# Minibinder edits against a Holliday junction endonuclease

The target is a Holliday junction endonuclease from Actinomycetota, or possibly one domain of it.

Target sequence: MTAPYVVGLDLSLTATGVADINGTRTIKCGDLRGCDRFSWIVSDIFGDGTVQAADLVVIEGPAYSRALGAGHHEAAGLWWHIVYRLTAHGVPYAVVPPTSLKKYTTGKGNATKPDMRMALFQRAGLDLRDDNQVDAWWLRAAGLDHLGSPPVELPQGAA

Starting binder sequence: QDPDFSIIFPLKPESEDEDLLRFFLVEIYRDPDDPDGGIARVYYIVFNLRTGELEILKEARLRARNLFEWVRSQ

Backbone model:
């Protein structure tokens, strides 16, 4: 049985990570802000048709914090627009809580960014130096694993 | 117990009246002690946009690795 085509998306306003069967990348926005930045990120994600063809897109849950100030509305807007576009294209999507992703990756729900990168090196032999790409890679891996096509051997206790 | 993942499978409208949203909501449960991997619990949901009412019309339980094939067969 062929593994499903899964895309991992680590959404952020400044440095969205994308992972698919061909590798990982970061959507860099340069000096773009506001609606121009929003449009740039959305166009990059959907521009070549690969996300529309996915069997599953795996997204970390939205980063809600009402105490974080000015950027939270725009970040939530990006998240909901991506979900809207996936729904409109009939693309299934999974929402992974941050603590679930960390626990899957390291066995600890409070893992740090260095912990996530170290786990990738230890479990897959990959030294990705971009934390956004690391997180996207793990989102994709979690999706594949929970559907029965794990990209790496699981550590004991991984869920 | 909370699922490890939730997945939304949007479904195409079945009628000319677009007041109904149809989708599968899937809850994935991983059991590290189960050699066959995870379990998927599937709910066929119809949400009425006009009334706000939600109905679960069907439930299924299957191995998560069979989910995509199962969905296609529906």
């Amino acid at each position: 049985m062929t593994a499903p085509y899964v895309v991992g998306l680590d959404l952020s306003l400044t440095a969205t990570g994308v992972a698919d069967i061909n590798g990982t990348r970061t959507i860099k926005c340069g000096d773009l802000r506001g609606c121009d930045r929003f449009s740039w990120i959305v166009s990059d994600i959907f521009g070549d048709g690969t996300v529309q063809a996915a069997d599953l897109v795996v997204i970390e849950g939205p980063a809600y914090s009402r105490a974080l100030g000015a950027g939270h509305h725009e970040a939530a807007g990006l998240w909901w627009h991506i979900v809207y576009r996936l729904t409109a294209h009939g693309v299934p999507y999974a929402v992974v809580p941050p603590t679930s992703l960390k626990k899957y990756t390291t066995g600890k729900g409070n893992a740090t960014k260095p912990d996530m990168r170290m786990a990738l090196f230890q479990r897959a032999g990959l030294d990705l130096r971009d934390d956004n790409q690391v997180d996207a890679w793990w989102l994709r891996a979690a999706g594949l694993d929970h559907l029965g096509s794990p990209p790496v051997e699981l550590p004991q206790g991984a869920a | 117990q909370d699922p490890d993942f939730s997945i939304i499978f949007p479904l195409k409208p079945e009628s000319e009246d677009e007041d109904l949203l149809r989708f599968f909501l899937v809850e994935i449960y991983r059991d590290p002690d189960d050699p066959d991997g995870g379990i998927a619990r599937v709910y066929y949901i119809v949400f009425n946009l006009r009334t706000g009412e939600l109905e679960i019309l069907k439930e299924a339980r299957l191995r998560a690795r069979n989910l995509f094939e199962w969905v296609r067969s529906q």

All structures here are computational predictions, and each effect is calculated at their binding interface rather than measured.

1. The first step changes P to L at position 10 of the binder, and the modelled interface deteriorates. P10 sits in the binder's first strand and rests against target T87 and G90. With leucine, the binder cannot be placed on the target with confidence. The compact ring or the backbone restraint of proline may be what is missed. The starting design remains the parent sequence.

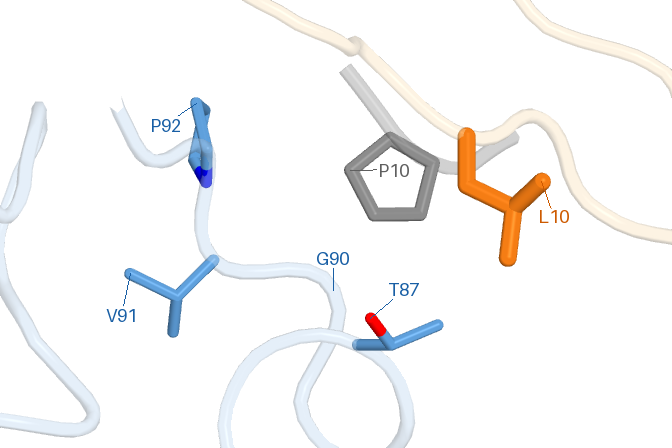
P to L at position 10, overlaid on the parent's pose, with the old side chain gray, the new one orange, and target T87, G90, V91 and P92 blue. In every panel, a dashed line is a polar contact in that particular model; the description keeps to bonds found in a majority of the models.

2. Changing R to Q at position 30 makes little difference to the prediction. From the second strand, R30 forms a salt bridge with target D145 and touches H146 and A159. Glutamine has no charge to pair with D145, but it stays against H146 and hydrogen bonds to it. One polar interaction plausibly makes up for the other. The parent sequence keeps R30.

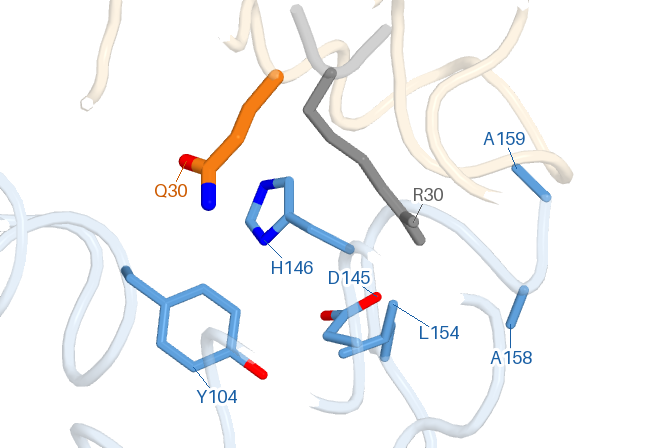
R to Q at position 30, with target residues including D145, H146 and A159.

3. An edit of I to F at position 7 is predicted to impair binding. In the first strand, I7 lies against target L56 and A94, a small hydrophobic patch. The variant has no reliable binding position, so its contacts are unknown, but a rigid aromatic ring may be too bulky for this spot. The edit is dropped.

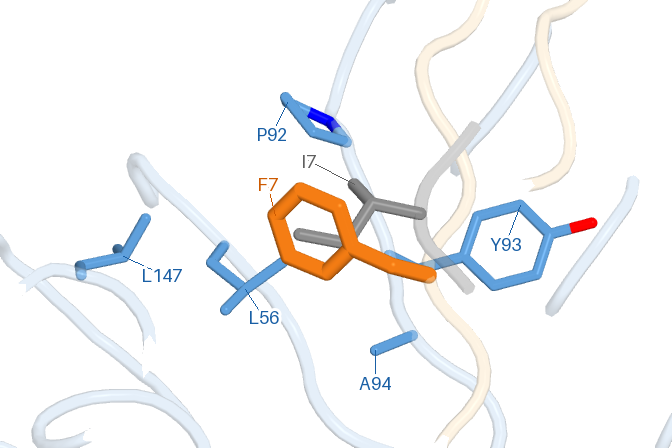
I to F at position 7, near target L56, P92, Y93, A94 and L147.

4. With I to M at position 8, the design comes out about level in the prediction. Both residues make a backbone-to-backbone hydrogen bond with target Y93, as paired strands do, and both lean on that tyrosine. The bond needs no particular side chain, and methionine seems to supply similar nonpolar contact. I8 is retained.

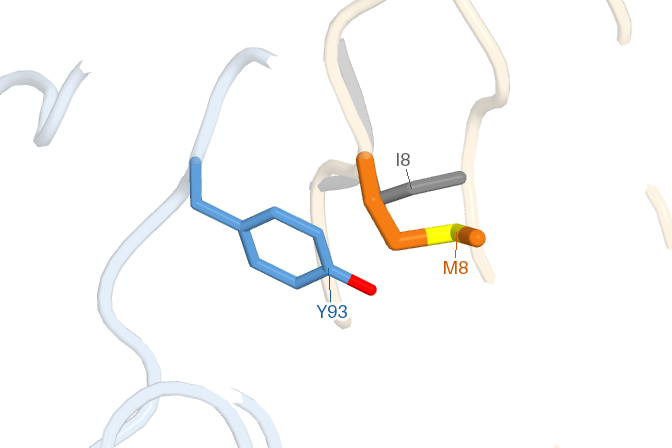
I to M at position 8, beside target Y93.

5. The edit P to T at position 10 is computed to be unfavorable. Proline's fit against target T87 and G90 gives way to an uncertain placement of the whole binder. Threonine is fairly small and usually comfortable in a strand, so excess bulk seems an incomplete explanation for the sensitivity of this position. P10 stays.

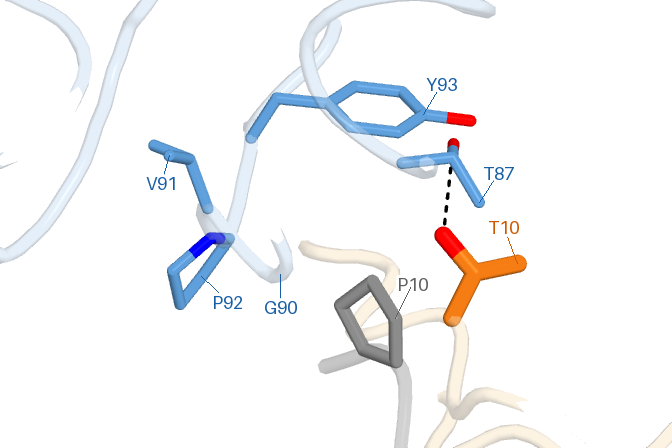
P to T at position 10, with target T87, G90, V91, P92 and Y93.

6. Going from I to V at position 7 is computed to be roughly neutral. The shorter side chain keeps target A94 but no longer reaches L56. Elsewhere, binder D4 exchanges its contact with target H146 for a backbone hydrogen bond to S100, and binder L67 meets target L147. These gains and losses may cancel out. The parent sequence keeps I7.

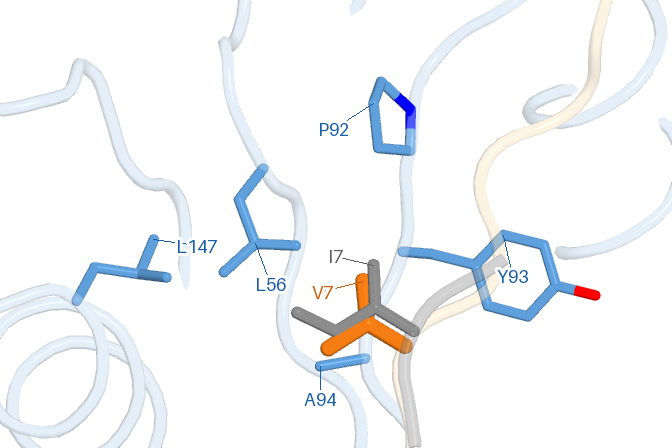
I to V at position 7, with target residues including L56, A94 and L147.

7. Next comes P to E at position 10, which is expected to hurt. Where proline meets target T87 and G90, the glutamate variant yields no dependable model of the complex. A flexible, charged side chain is probably a poor substitute for a closely fitting nonpolar ring, although uncharged replacements also fall behind. The edit is discarded.

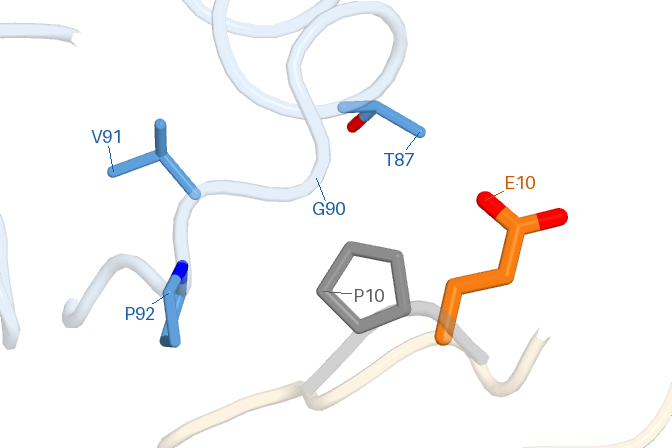
P to E at position 10, near target T87, G90, V91 and P92.

8. On changing S to T at position 6, the modelled interface improves greatly. Serine makes a backbone hydrogen bond with target V95, whereas threonine only grazes Y93, A94 and V95. Binder F5 gains contact with target V58, and binder D4 leaves target H146. These contacts do not explain so large a gain. One possibility is that threonine, branched at its beta carbon, steadies the first strand. This variant becomes the parent sequence.

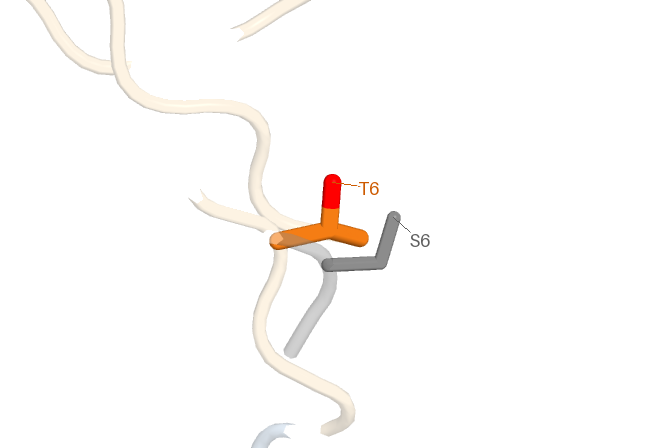
S to T at position 6, with no target residue near enough to draw.

9. The variant with P to W at position 10 comes out far behind in the prediction. In the parent sequence, proline nestles against target T87, G90 and V91. With tryptophan, no trustworthy arrangement of the two chains emerges. The edit removes proline's backbone constraint, and the large indole may also crowd the target loop. P10 is kept.

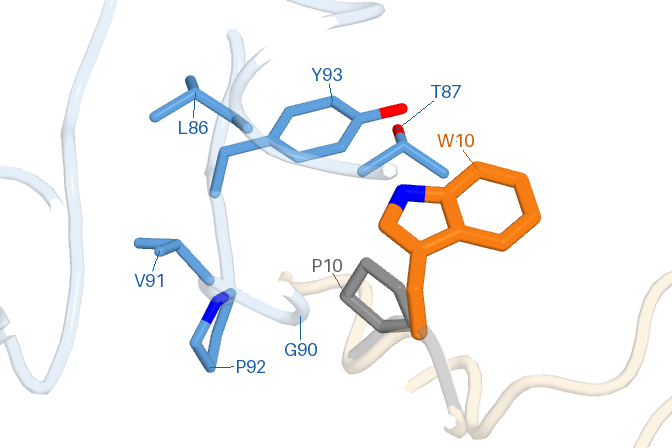
P to W at position 10, overlaid on the parent's pose, with target residues including T87, G90 and V91.

10. Switching R to E at position 30 is predicted to impair binding severely. R30 forms a salt bridge with target D145, hydrogen bonds to its backbone and lies against H146. The glutamate variant cannot be positioned reliably. Since neutral glutamine is tolerated in the earlier parent of step 2, repulsion from D145 is a likelier cause than loss of the salt bridge alone. R30 stays.

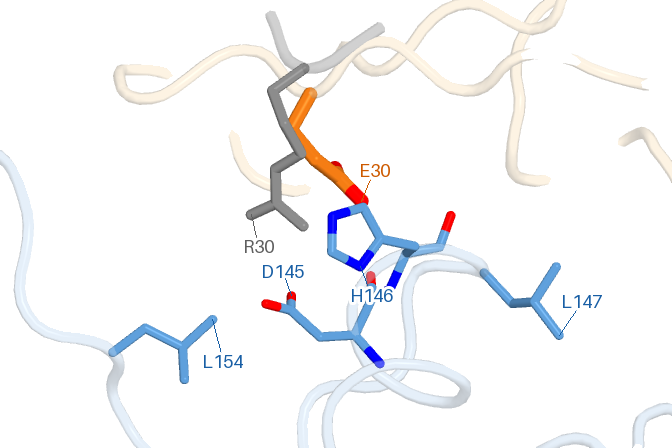
R to E at position 30, overlaid on the parent's pose, with target D145, H146, L147 and L154.

11. The edit I to F at position 7, now made alongside T6, is computed to be highly unfavorable. Isoleucine contacts target L56, while phenylalanine lies on A94, V96 and H146, with the binder docked differently. In the parent sequence, binder F5 covers those same target residues. This suggests that the ring does not fit isoleucine's site and shifts the binder into a poorer arrangement. I7 is retained.

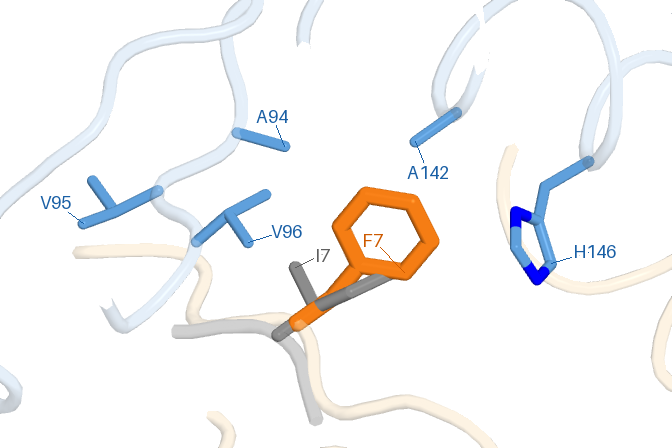
I to F at position 7, with the parent binder overlaid on the variant's pose near target A94, V96 and H146.

12. Changing T to L at position 6 is expected to hurt. Leucine restores the backbone hydrogen bond with target V95, which threonine only brushes. Binder D4 gains a backbone hydrogen bond to target S100 and binder I7 reaches target A94, but binder F5 loses target V58, A142 and G143. Leucine, like serine, lacks beta branching, which fits the idea that threonine helps through strand shape. T6 stays.

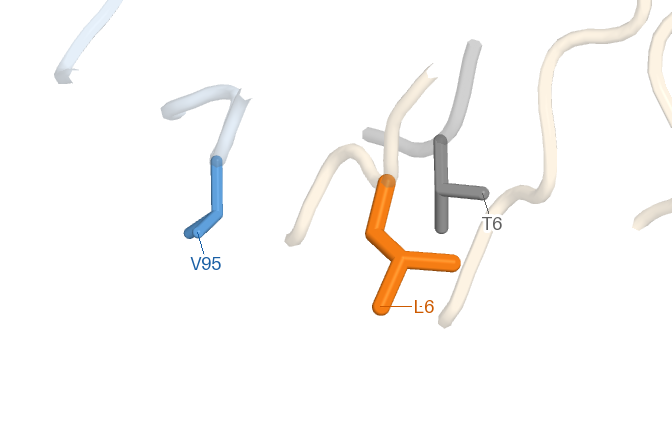
T to L at position 6, beside target V95.

13. With F to M at position 5, the design comes out far ahead in the prediction. Methionine keeps this first-strand position against target A94, V96, G143 and H146, gives up L56, V58 and A142, and adds L147. Binder T6 now makes the backbone hydrogen bond with target V95, binder D4 returns to target H146, and binder I7 moves from target L56 to A94. A flexible hydrophobic side chain may fill the site while letting the strands pair more closely. The edit joins T6 in the parent sequence.

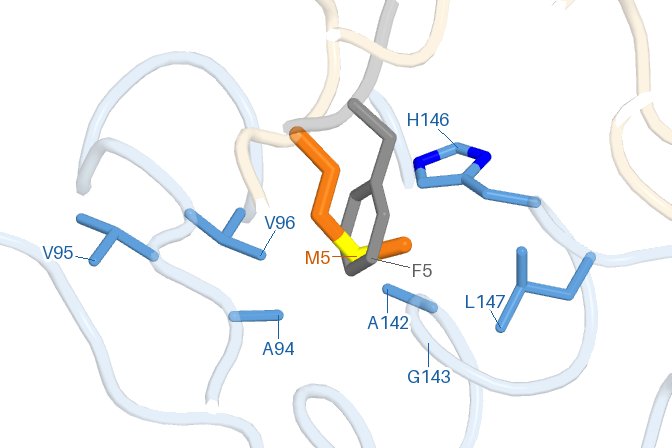
F to M at position 5, with target residues including A94, V96, G143, H146 and L147.

14. An edit of E to D at position 18 leaves the modelled interface about as it is. This binder loop position makes no lasting contact with the target in either form. Shortening the side chain while preserving its charge apparently matters little there, and the parent sequence keeps E18.

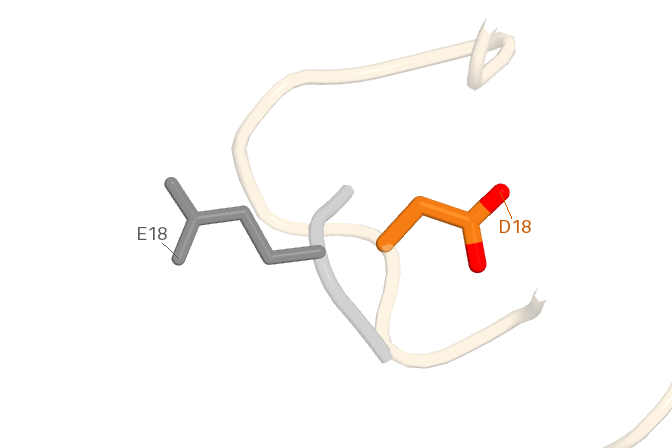
E to D at position 18, with no target residue close enough to show.

15. After L to R at position 67, the modelled interface deteriorates sharply. L67, in the binder's helix, only skims target L147, whereas arginine lies against H146. Binder M5 loses target G143 and L147 while gaining A142, and binder D4 loses target H146. Binder I7 and R30 pick up target H146 and Y104, respectively. The long, charged side chain may disturb the nonpolar packing around M5, with the new contacts failing to compensate. L67 is kept.

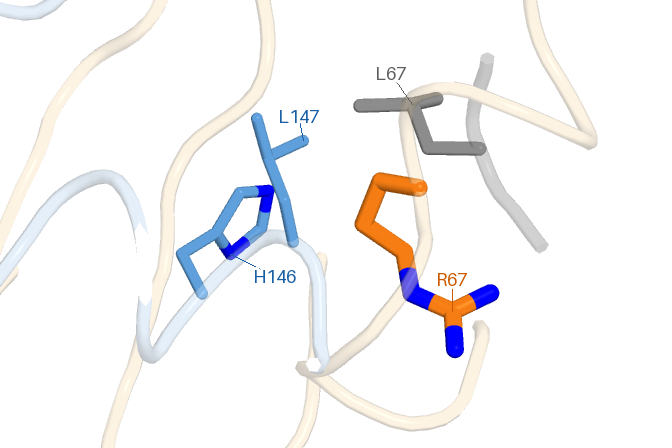
L to R at position 67, near target H146 and L147.

16. The edit P to G at position 10 is expected to hurt considerably. Proline now touches target T87, G90, V91 and P92, while glycine holds no persistent contact. Glycine both removes the ring's packing surface and frees the backbone. Since smaller and larger replacements all fall behind, proline's particular shape and rigidity seem to be what counts. P10 remains.

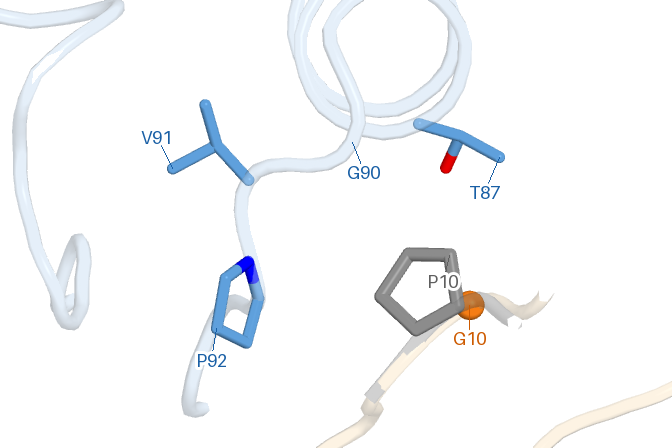
P to G at position 10, with target T87, G90, V91 and P92.

17. Replacing the side chain in an F to L edit at position 9 is predicted to impair binding. Either residue rests on target P92 from the first strand. Binder I7 gains target L56, and binder M5 loses target L147. The contacts alone do not settle the cause, but aromatic rings often stack well on proline, and leucine cannot offer that flat face. F9 is retained.

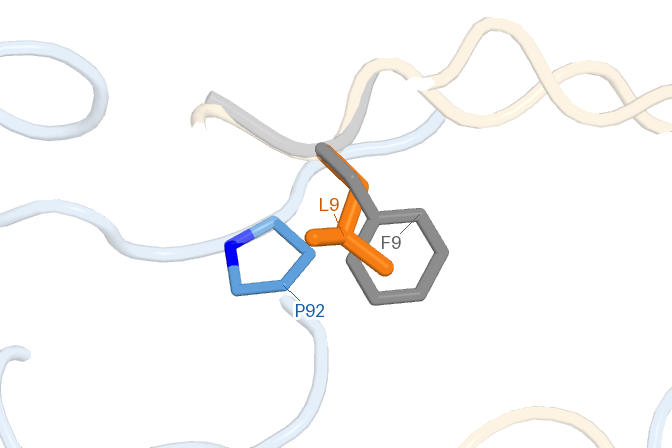
F to L at position 9, beside target P92.

18. The variant with R to E at position 65 comes out behind in the prediction. In both forms, this helix residue makes only glancing contact with target L147 and G148. Elsewhere, binder M5 loses target L147, and binder R30 loses a hydrogen bond to target H146. The charge reversal may act indirectly, as the local contacts offer no clear explanation. R65 stays.

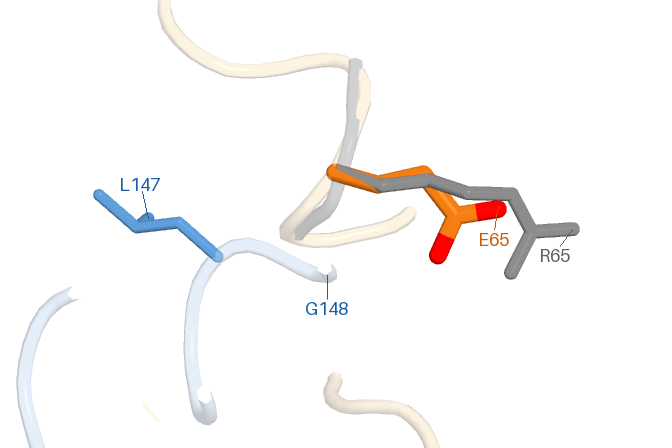
R to E at position 65, near target L147 and G148.

19. Changing G to S at position 38 is predicted to improve binding. Glycine, in the third strand, has no stable contact with the target, whereas serine touches target H146 and hydrogen bonds to it. Binder R30 gives up its own hydrogen bond to that histidine, binder M5 loses target L147, and binder I7 gains target L56. A small hydroxyl side chain appears well placed to partner the histidine. The edit is carried forward.

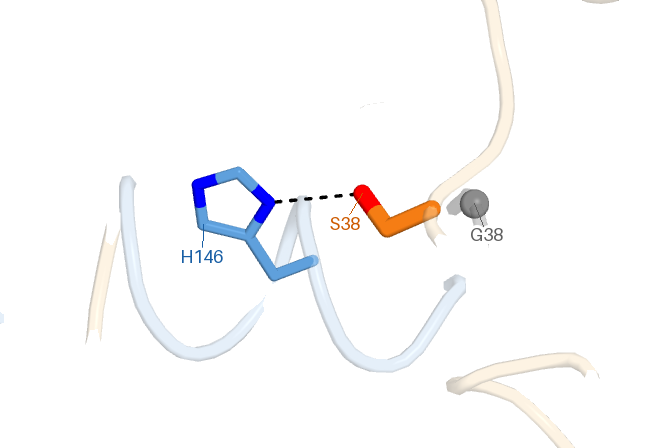
G to S at position 38, beside target H146.

The best design overall combines F to M at position 5, S to T at position 6 and G to S at position 38. It comes out far ahead of the starting design in the prediction, and its interface is modelled with confidence.

Final sequence: QDPDMTIIFPLKPESEDEDLLRFFLVEIYRDPDDPDGSIARVYYIVFNLRTGELEILKEARLRARNLFEWVRSQ

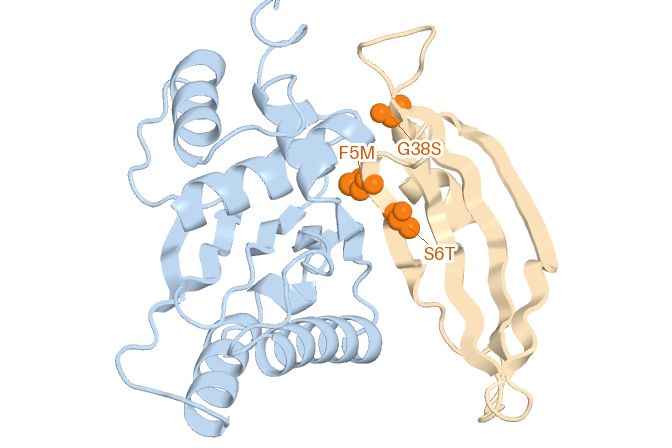
The whole final complex, with the target pale blue, the binder pale orange, and the edited side chains M5, T6 and S38 as orange spheres.

The predictions favor a binder whose first strand pairs with the target strand running from Y93 to V96, with backbone hydrogen bonds from binder positions 6 and 8 to target V95 and Y93. Position 5 does better with flexible, hydrophobic methionine than with phenylalanine against target A94, V96, G143 and H146. Position 6 favors threonine over serine or leucine. Position 7 suits a modest aliphatic side chain, isoleucine or valine, near target A94, and position 8 accepts isoleucine or methionine. Phenylalanine is preferred to leucine at position 9, on target P92, and proline leads every alternative tried at position 10.

Around that strand, the predictions favor polar partners for target D145 and H146: serine at binder position 38 and arginine at position 30, where glutamine is also tolerated in the starting design. Binder D4 and I28 touch target H146, and binder F68 meets target P4, D55 and L147, but no edit tests these positions. The changes computed to be worth avoiding are replacing P10, putting phenylalanine at position 7, reversing the positive charge at position 30 or 65, and placing arginine at position 67.